# Designing a minibinder against a Mesorhizobium NAD(P)-binding protein

A loop proline, set between a leucine and a methionine, marks this site on an NAD(P)-binding domain-containing protein from an unclassified Mesorhizobium. A 93-residue minibinder meets it with two helices. All structures and outcomes here come from computer prediction, and none from experiment.

Target sequence: MKLGFIGTGALTAAIISGLKSVADNSVSVLLSPRNEEIAAELAARYPDVCIADDNQAVLDQCDLVMLAVRPQIAHDVLPGLRFRREHHLISLIATLPREEIAGLTAPAHQVTKALPMPMIAHRLWGQRSSARRMPLSLPCSAVWGK

Starting binder: SNFFTPEEKDFLKTAYQAQFEDISDNPDDVNLFMNIILSHFKEKGYLSEEDVEELKKKKNKMVEILKKNPDSLSDEEKDKLFEEFLDELLGKA

Here is the predicted structure of the unmutated complex.
Amino acid sequence: MKLGFIGTGALTAAIISGLKSVADNSVSVLLSPRNEEIAAELAARYPDVCIADDNQAVLDQCDLVMLAVRPQIAHDVLPGLRFRREHHLISLIATLPREEIAGLTAPAHQVTKALPMPMIAHRLWGQRSSARRMPLSLPCSAVWGK
Amino acid sequence: SNFFTPEEKDFLKTAYQAQFEDISDNPDDVNLFMNIILSHFKEKGYLSEEDVEELKKKKNKMVEILKKNPDSLSDEEKDKLFEEFLDELLGKA
């Protein structure tokens, strides 16, 4: 599964650490480039975590995208991006309501507001699980063509 | 009531602390964020109604402190207040 992040701060790092701590993890991640230090650390630590050239590259390569920018900059960042109907957006911007995010991210059809919860990892993973599923981790070049 | 493992509590504490640090300069955003957390934990049944009401009172006191002391609290002091709230929240959940 391919998962994009717009915003690569401490929140994104916490979520990826939680996702990667689950056995049977097959999530490949594409990060927006800012914060550069956090992005570099995550990409170095996890072989299936890569850094995009910019926010738009995340949206161009991922249908499932987490919005993890600070609330103060959401209205500056999101309107400048091009969203697609196929985009499923999970907003972690806790102070902005779903309707406001949906207005900034048209024409994305599916916008969900979520708190960070351990179940985010279980929702992404457990919905397709079987008792015998083997975890697969693919390098960035295999997933993102780098 | 022990809905979360120690590892899950550490994740929640880390993630919510990161979100708090982004908004800690605005007491109205802090109030909204803490209400969203409490409402969600109530809805999921992680907290009793008594614990939710107790935590709401502590949240209200914290928000009042932030509003009355806008320039006198350091970022570290604000972070510590919120950490104490999270420790209590997760201790009750």
């Amino acid at each position: 599964m391919k998962l994009g992040f717009i915003g690569t701060g401490a929140l994104t790092a916490a979520i990826i650490s939680g996702l990667k701590s689950v056995a049977d993890n097959s999530v490949s991640v594409l990060l927006s480039p800012r914060n550069e230090e956090i992005a570099a650390e995550l990409a170095a630590r996890y072989p299936d975590v890569c850094i995009a050239d910019d926010n738009q590259a995340v949206l161009d390569q991922c249908d499932l995208v987490m919005l993890a920018v600070r609330p103060q900059i959401a209205h500056d960042v999101l309107p400048g991006l091009r969203f697609r109907r196929e985009h499923h957006l999970i907003s972690l911007i806790a102070t902005l309501p779903r309707e406001e995010i949906a207005g900034l991210t048209a024409p994305a059809h599916q916008v969900t507001k979520a708190l960070p919860m351990p179940m985010i990892a279980h929702r992404l993973w457990g919905q397709r699980s079987s008792a015998r599923r083997m975890p697969l981790s693919l390098p960035c070049s295999a997933v993102w063509g780098k | 009531s022990n809905f979360f493992t120690p590892e899950e509590k550490d994740f929640l504490k880390t993630a919510y602390q990161a979100q708090f640090e982004d908004i800690s300069d605005n007491p109205d955003d802090v109030n909204l964020f803490m209400n969203i957390i409490l409402s969600h934990f109530k809805e999921k049944g992680y907290l009793s109604e008594e614990d939710v009401e107790e935590l709401k009172k502590k949240k209200n006191k914290m928000v009042e402190i932030l509003k009355k002391n806008p320039d006198s609290l350091s970022d570290e002091e604000k972070d510590k207040l919120f950490e104490e709230f999270l420790d209590e929240l997760l201790g009750k959940a």

Every substitution is in the binder. Each trial modifies the current lead, initially the starting design, and is compared with it.

## Trial 1: A15D and I23A

What happens when helix 1 takes A15D and I23A?

Result: The design ranks far worse. A15 and I23 normally rest against target P116 and P71, but the variant cannot be placed reliably. A charge against one proline or lost bulk at the other could be responsible.

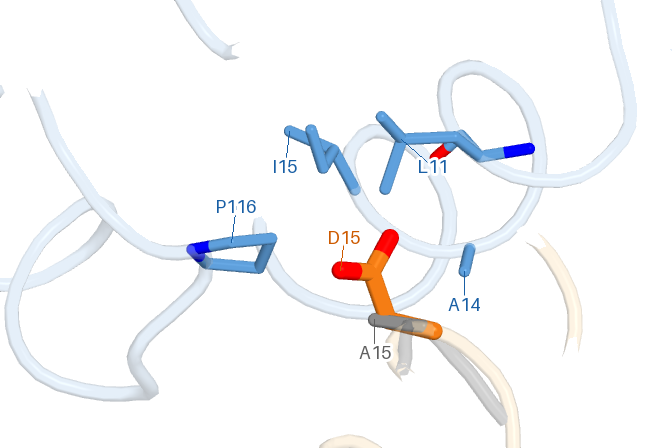
A15D laid onto the earlier pose near target L11, A14, I15 and P116, with the old side chain gray, the new one orange and the target blue. Throughout, dashed lines are the polar contacts of just the one model drawn; the description keeps to bonds found in a majority of the models.

## Trial 2: Y16V and Q19M

Can Y16V and Q19M replace two polar groups in helix 1?

Result: Predicted affinity decreases. V16 still meets target P116 but loses L115, while M19 adds contact with target A94 and L115. The original hydrogen bonds, Y16 to the target's P116 backbone and Q19 to its L92 backbone, both disappear, and the new packing apparently cannot compensate.

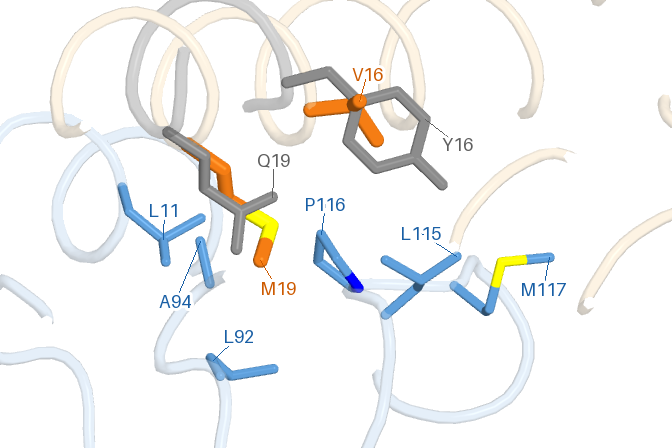
Y16V and Q19M beside target L11, L92, A94, L115 and P116.

## Trial 3: F11T

How does F11T in helix 1 fare?

Result: The predicted effect is strongly negative. F11 spans the target's nonpolar A14, I15, P116, M117 and P118. Small, polar threonine probably cannot cover this patch, and no dependable pose emerges.

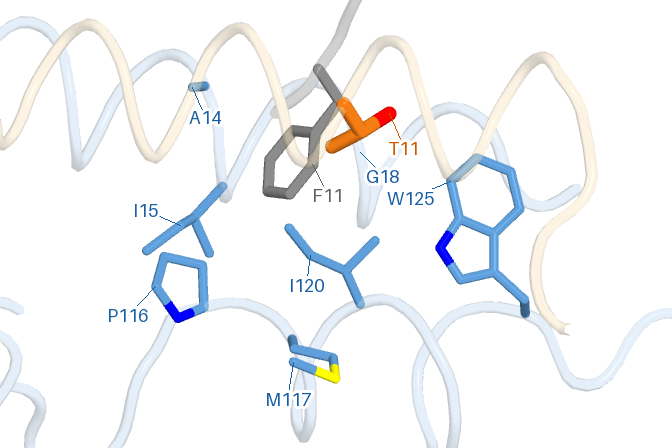
F11T near target A14, I15, P116 and M117.

## Trial 4: F11V

What about F11V, which is wholly nonpolar?

Result: It ranks worse. Valine gives up the ring's contacts and meets only target G18, suggesting that hydrophobicity alone is insufficient.

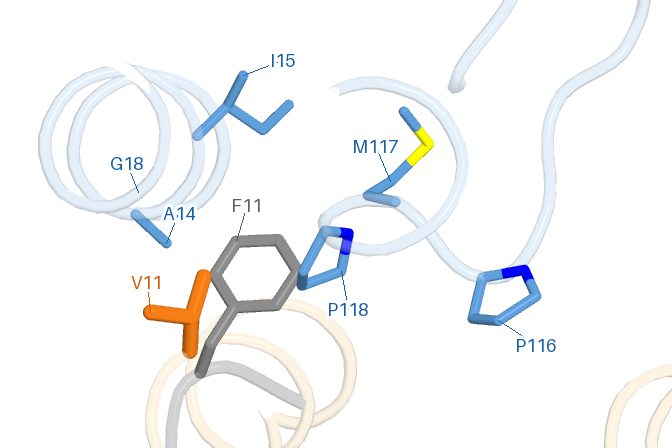
F11V with target A14, I15, G18 and P116.

## Trial 5: F4L and I23V

What do the smaller side chains of F4L and I23V do?

Result: The pair is predicted to diminish binding. F4, in a loop, covers target M117 and P118, whereas leucine only grazes P118. V23 trades packing against target P71 for glancing contacts. Binder F11 and Y46 also lose target I15 and M117, respectively.

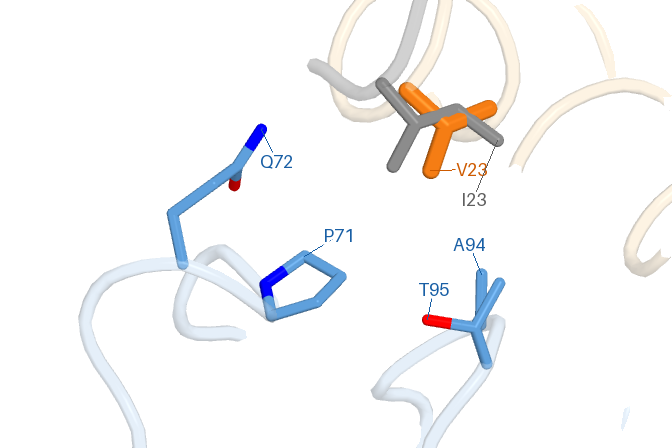
I23V beside target P71, Q72, A94 and T95.

## Trial 6: F11Y

Is there room for the added hydroxyl of F11Y?

Result: Predicted affinity falls. Tyrosine keeps the ring's contacts except target I15. Its polar tip may sit poorly in this oily patch.

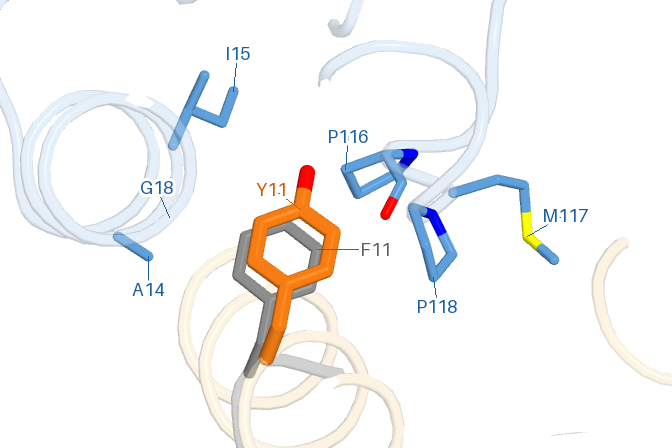
F11Y among target A14, I15, P116, M117 and P118.

## Trial 7: A18G

What follows when A18G removes a methyl group from helix 1?

Result: The variant ranks much worse. A18 nestles against target A10 and L11, while the glycine version has no trustworthy placement. Glycine may both leave a gap and loosen the helix.

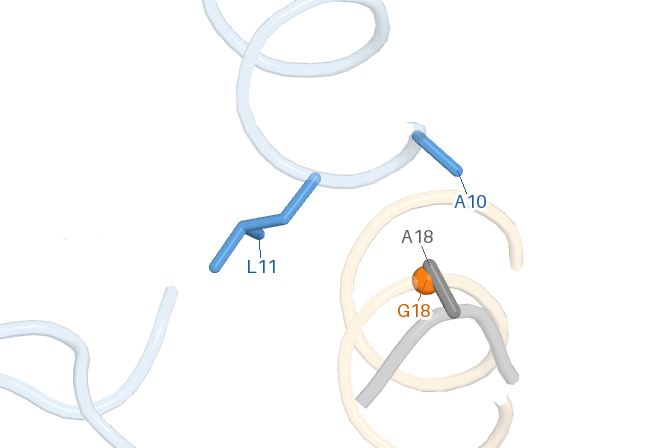
A18G next to target A10 and L11.

## Trial 8: K42L

Does K42L in helix 2 matter?

Result: It ranks better and joins the current lead. Neither lysine nor leucine consistently touches the target, so the contacts do not explain the gain.

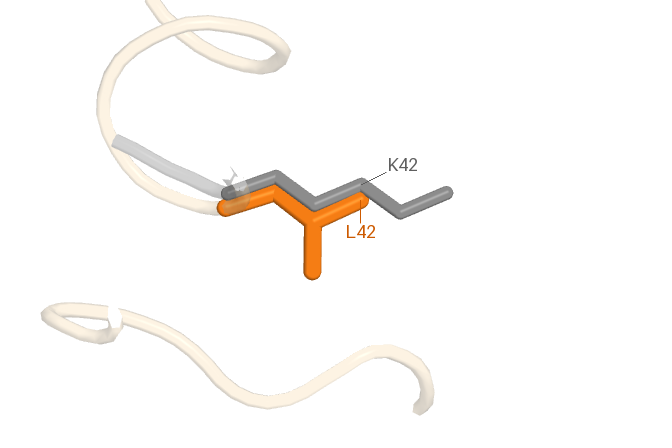
K42L, with no target residue close enough to draw.

## Trial 9: Q19F and D22W

Can helix 1 accommodate the rings of Q19F and D22W?

Result: Predicted affinity drops sharply. In the current lead, Q19 hydrogen-bonds to the backbone of target L92, and D22 lies against target R70 and P71, with a backbone hydrogen bond to Q72. The variant's position is uncertain, perhaps because the rings crowd these close contacts.

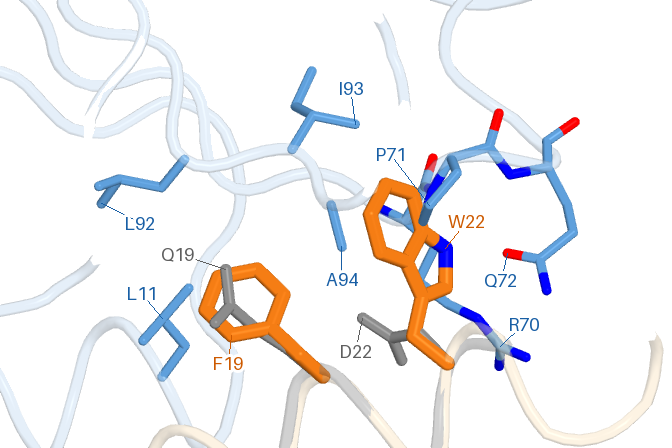
Q19F and D22W laid onto the earlier pose near target L11, R70, Q72 and L92.

## Trial 10: I23V

What does I23V do alone?

Result: The ranking is essentially unchanged, and the current lead keeps I23. Here both side chains merely brush target P71, Q72 and T95, with valine also skimming A94. This points to F4L as the likelier cost in trial 5, although the background now includes K42L.

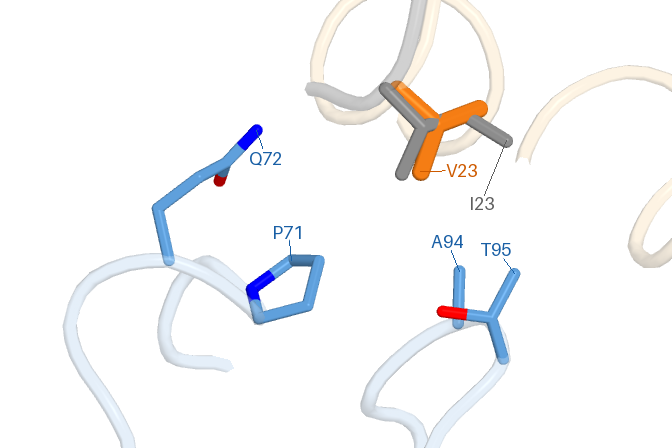
I23V near target P71, Q72, A94 and T95.

## Trial 11: F11M

Can F11M put a flexible chain in place of the ring?

Result: It is predicted to diminish binding greatly. Methionine retains target M117 and P118 but loses A14, I15 and P116, and binder F33 leaves target A94. The patch seems to favor a broad, flat, nonpolar ring.

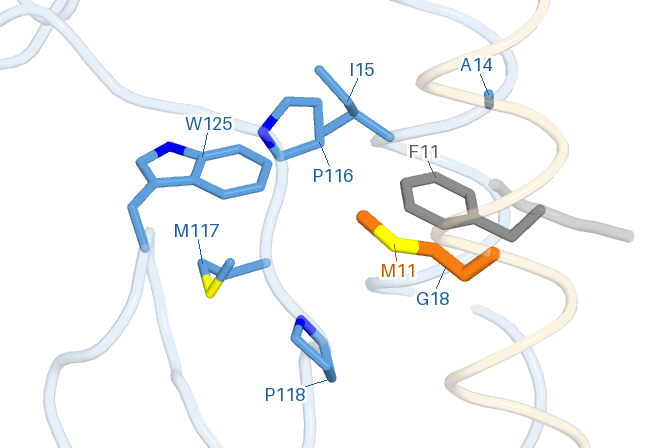
F11M with target A14, I15, P116, M117 and P118.

## Trial 12: L32I and I36E

How does helix 2 respond to L32I and I36E?

Result: The pair is predicted to boost binding greatly, and both enter the current lead alongside K42L. I32 rests on target T95, as leucine does. I36 only grazes target L115, but E36 forms a salt bridge with target K113 and a hydrogen bond to the T95 backbone. These bonds plausibly explain the gain, though the trial cannot separate the substitutions.

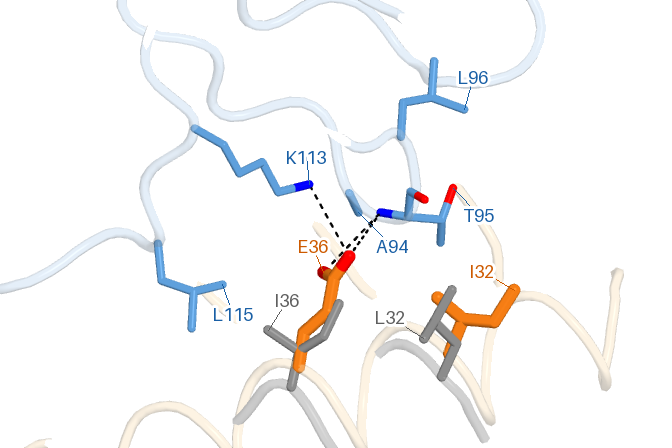
L32I and I36E beside target T95, K113 and L115.

## Trial 13: A15K and D29E

What comes of A15K in helix 1 with D29E in helix 2?

Result: The design ranks far worse. A15 and D29 ordinarily touch target P116 and T95, but no reliable pose remains. As in trial 1, a larger charged residue at position 15 is a suspect, though neither trial isolates it.

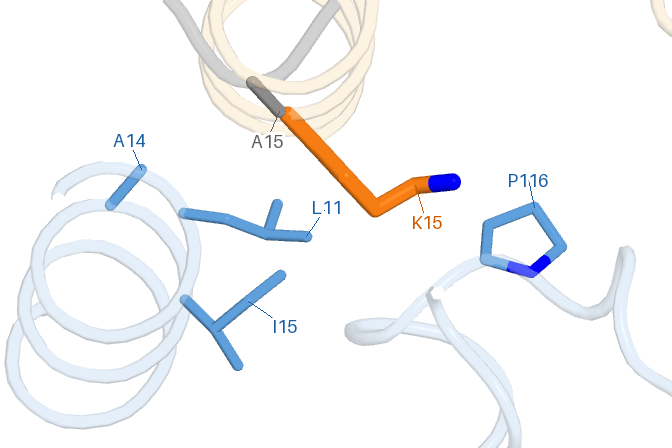
A15K near target L11, A14, I15 and P116.

## Trial 14: A18F and D29T

How do A18F and D29T fare together?

Result: The predicted effect is large and negative. F18 keeps target A10 but loses L11, while T29 still touches target T95. Binder D22 gains a salt bridge with target R70, yet E36 loses its bond to the T95 backbone. The ring may be too bulky for alanine's place.

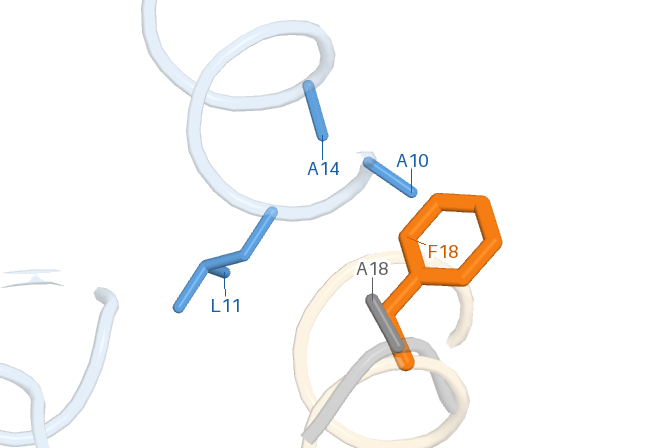
A18F against target A10, L11 and A14.

## Trial 15: I23E

What if I23E brings a charge to helix 1?

Result: Predicted affinity decreases steeply. E23 keeps target P71 and adds a hydrogen bond to T95. However, binder E36 loses its own bond to that residue's backbone, and F11 trades target A14 for G18. The new bond may come at the expense of the wider fit.

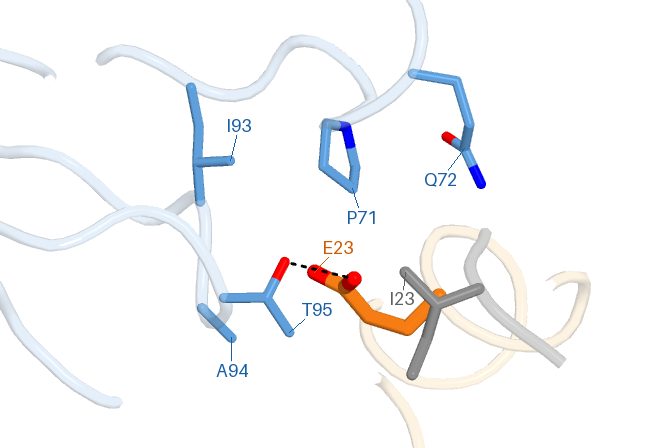
I23E beside target P71, A94 and T95.

## Trial 16: F4H and Q19N

What changes with F4H and Q19N?

Result: The variant ranks much worse. H4 has no lasting target contact. The shorter N19 keeps the bond to the target's L92 backbone but exchanges L11 and P116 for A94. The binder shifts, with F11 leaving target P116 and M117 for I120 and L124. Either substitution could cause the slip.

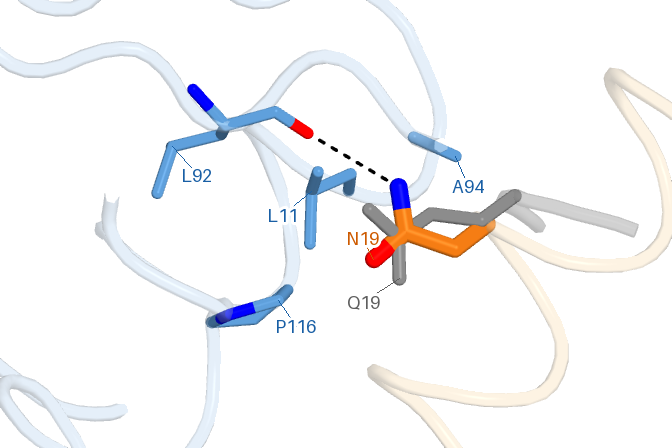
Q19N with target L11, L92, A94 and P116.

## Trial 17: E36L

What happens when E36L makes this helix 2 position nonpolar?

Result: The predicted effect is negative. Leucine touches target A94, and binder I23 gains contact with target T95, but the K113 salt bridge and T95 backbone bond vanish. This supports a role for glutamate in trial 12's gain.

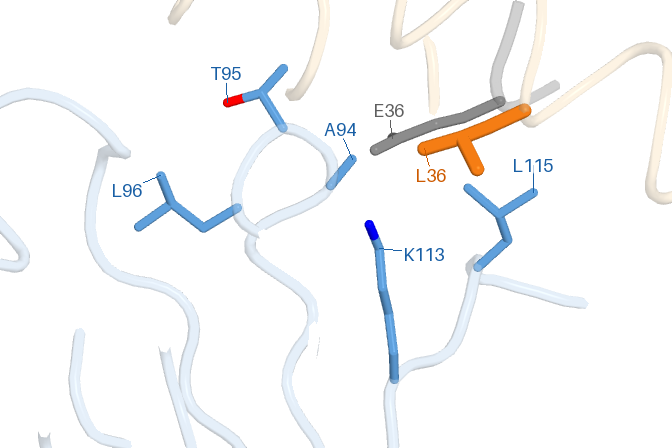
E36L near target A94, T95 and K113.

## Trial 18: F4M and Y46S

Can the loops exchange their rings through F4M and Y46S?

Result: The design ranks worse. F4 and Y46 both lean on target M117. M4 retains only target P118 and S46 makes no consistent contact, so reduced cover over M117 is a likely cause.

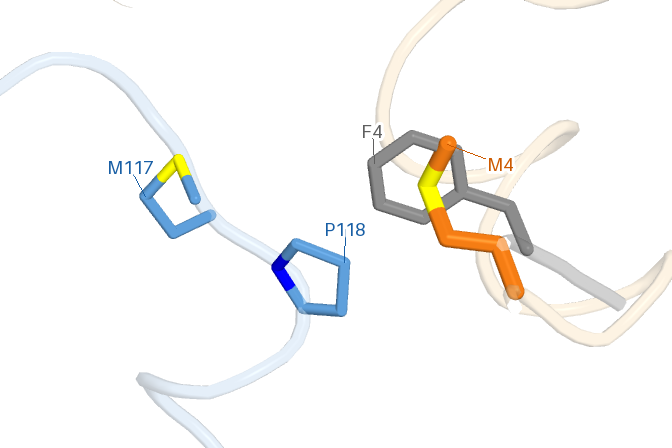
F4M beside target M117 and P118.

## The final design

The best design carries L32I, I36E and K42L. It ranks far better than the start, and its interface is predicted with confidence.

Final binder: SNFFTPEEKDFLKTAYQAQFEDISDNPDDVNIFMNEILSHFLEKGYLSEEDVEELKKKKNKMVEILKKNPDSLSDEEKDKLFEEFLDELLGKA

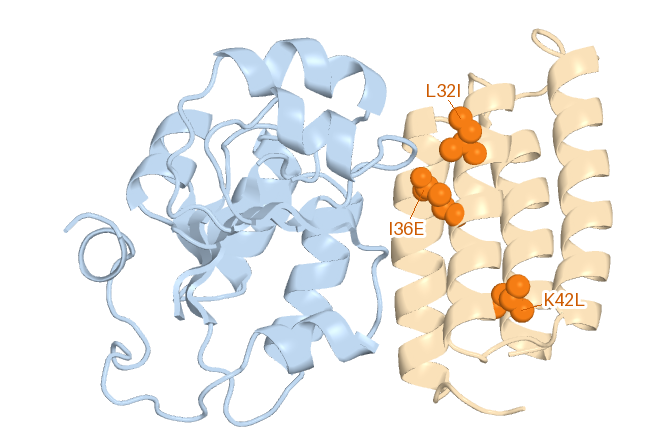
The final complex, with the target pale blue, the binder pale orange and the side chains that differ from the start as orange spheres.

## What this target wants

The predictions favor nonpolar cover over target P116, M117 and P118. Binder F11 is central, outranking threonine, valine, methionine and tyrosine. F4 and Y46 appear to help, though they are changed only in paired substitutions. Alanine is favored at binder positions 15 and 18, and position 23 accepts isoleucine or valine.

Around this core, the predictions favor well-placed polar groups: binder Y16 and Q19 bonding to the target backbone at P116 and L92, and E36 reaching target K113 and the T95 backbone, with I32 alongside. L42 helps for reasons the contacts do not reveal.

They disfavor glycine at binder position 18, glutamate at 23 and leucine at 36. On the weaker evidence of paired substitutions, they also argue against charge at 15 and bulky rings at 18, 19 and 22.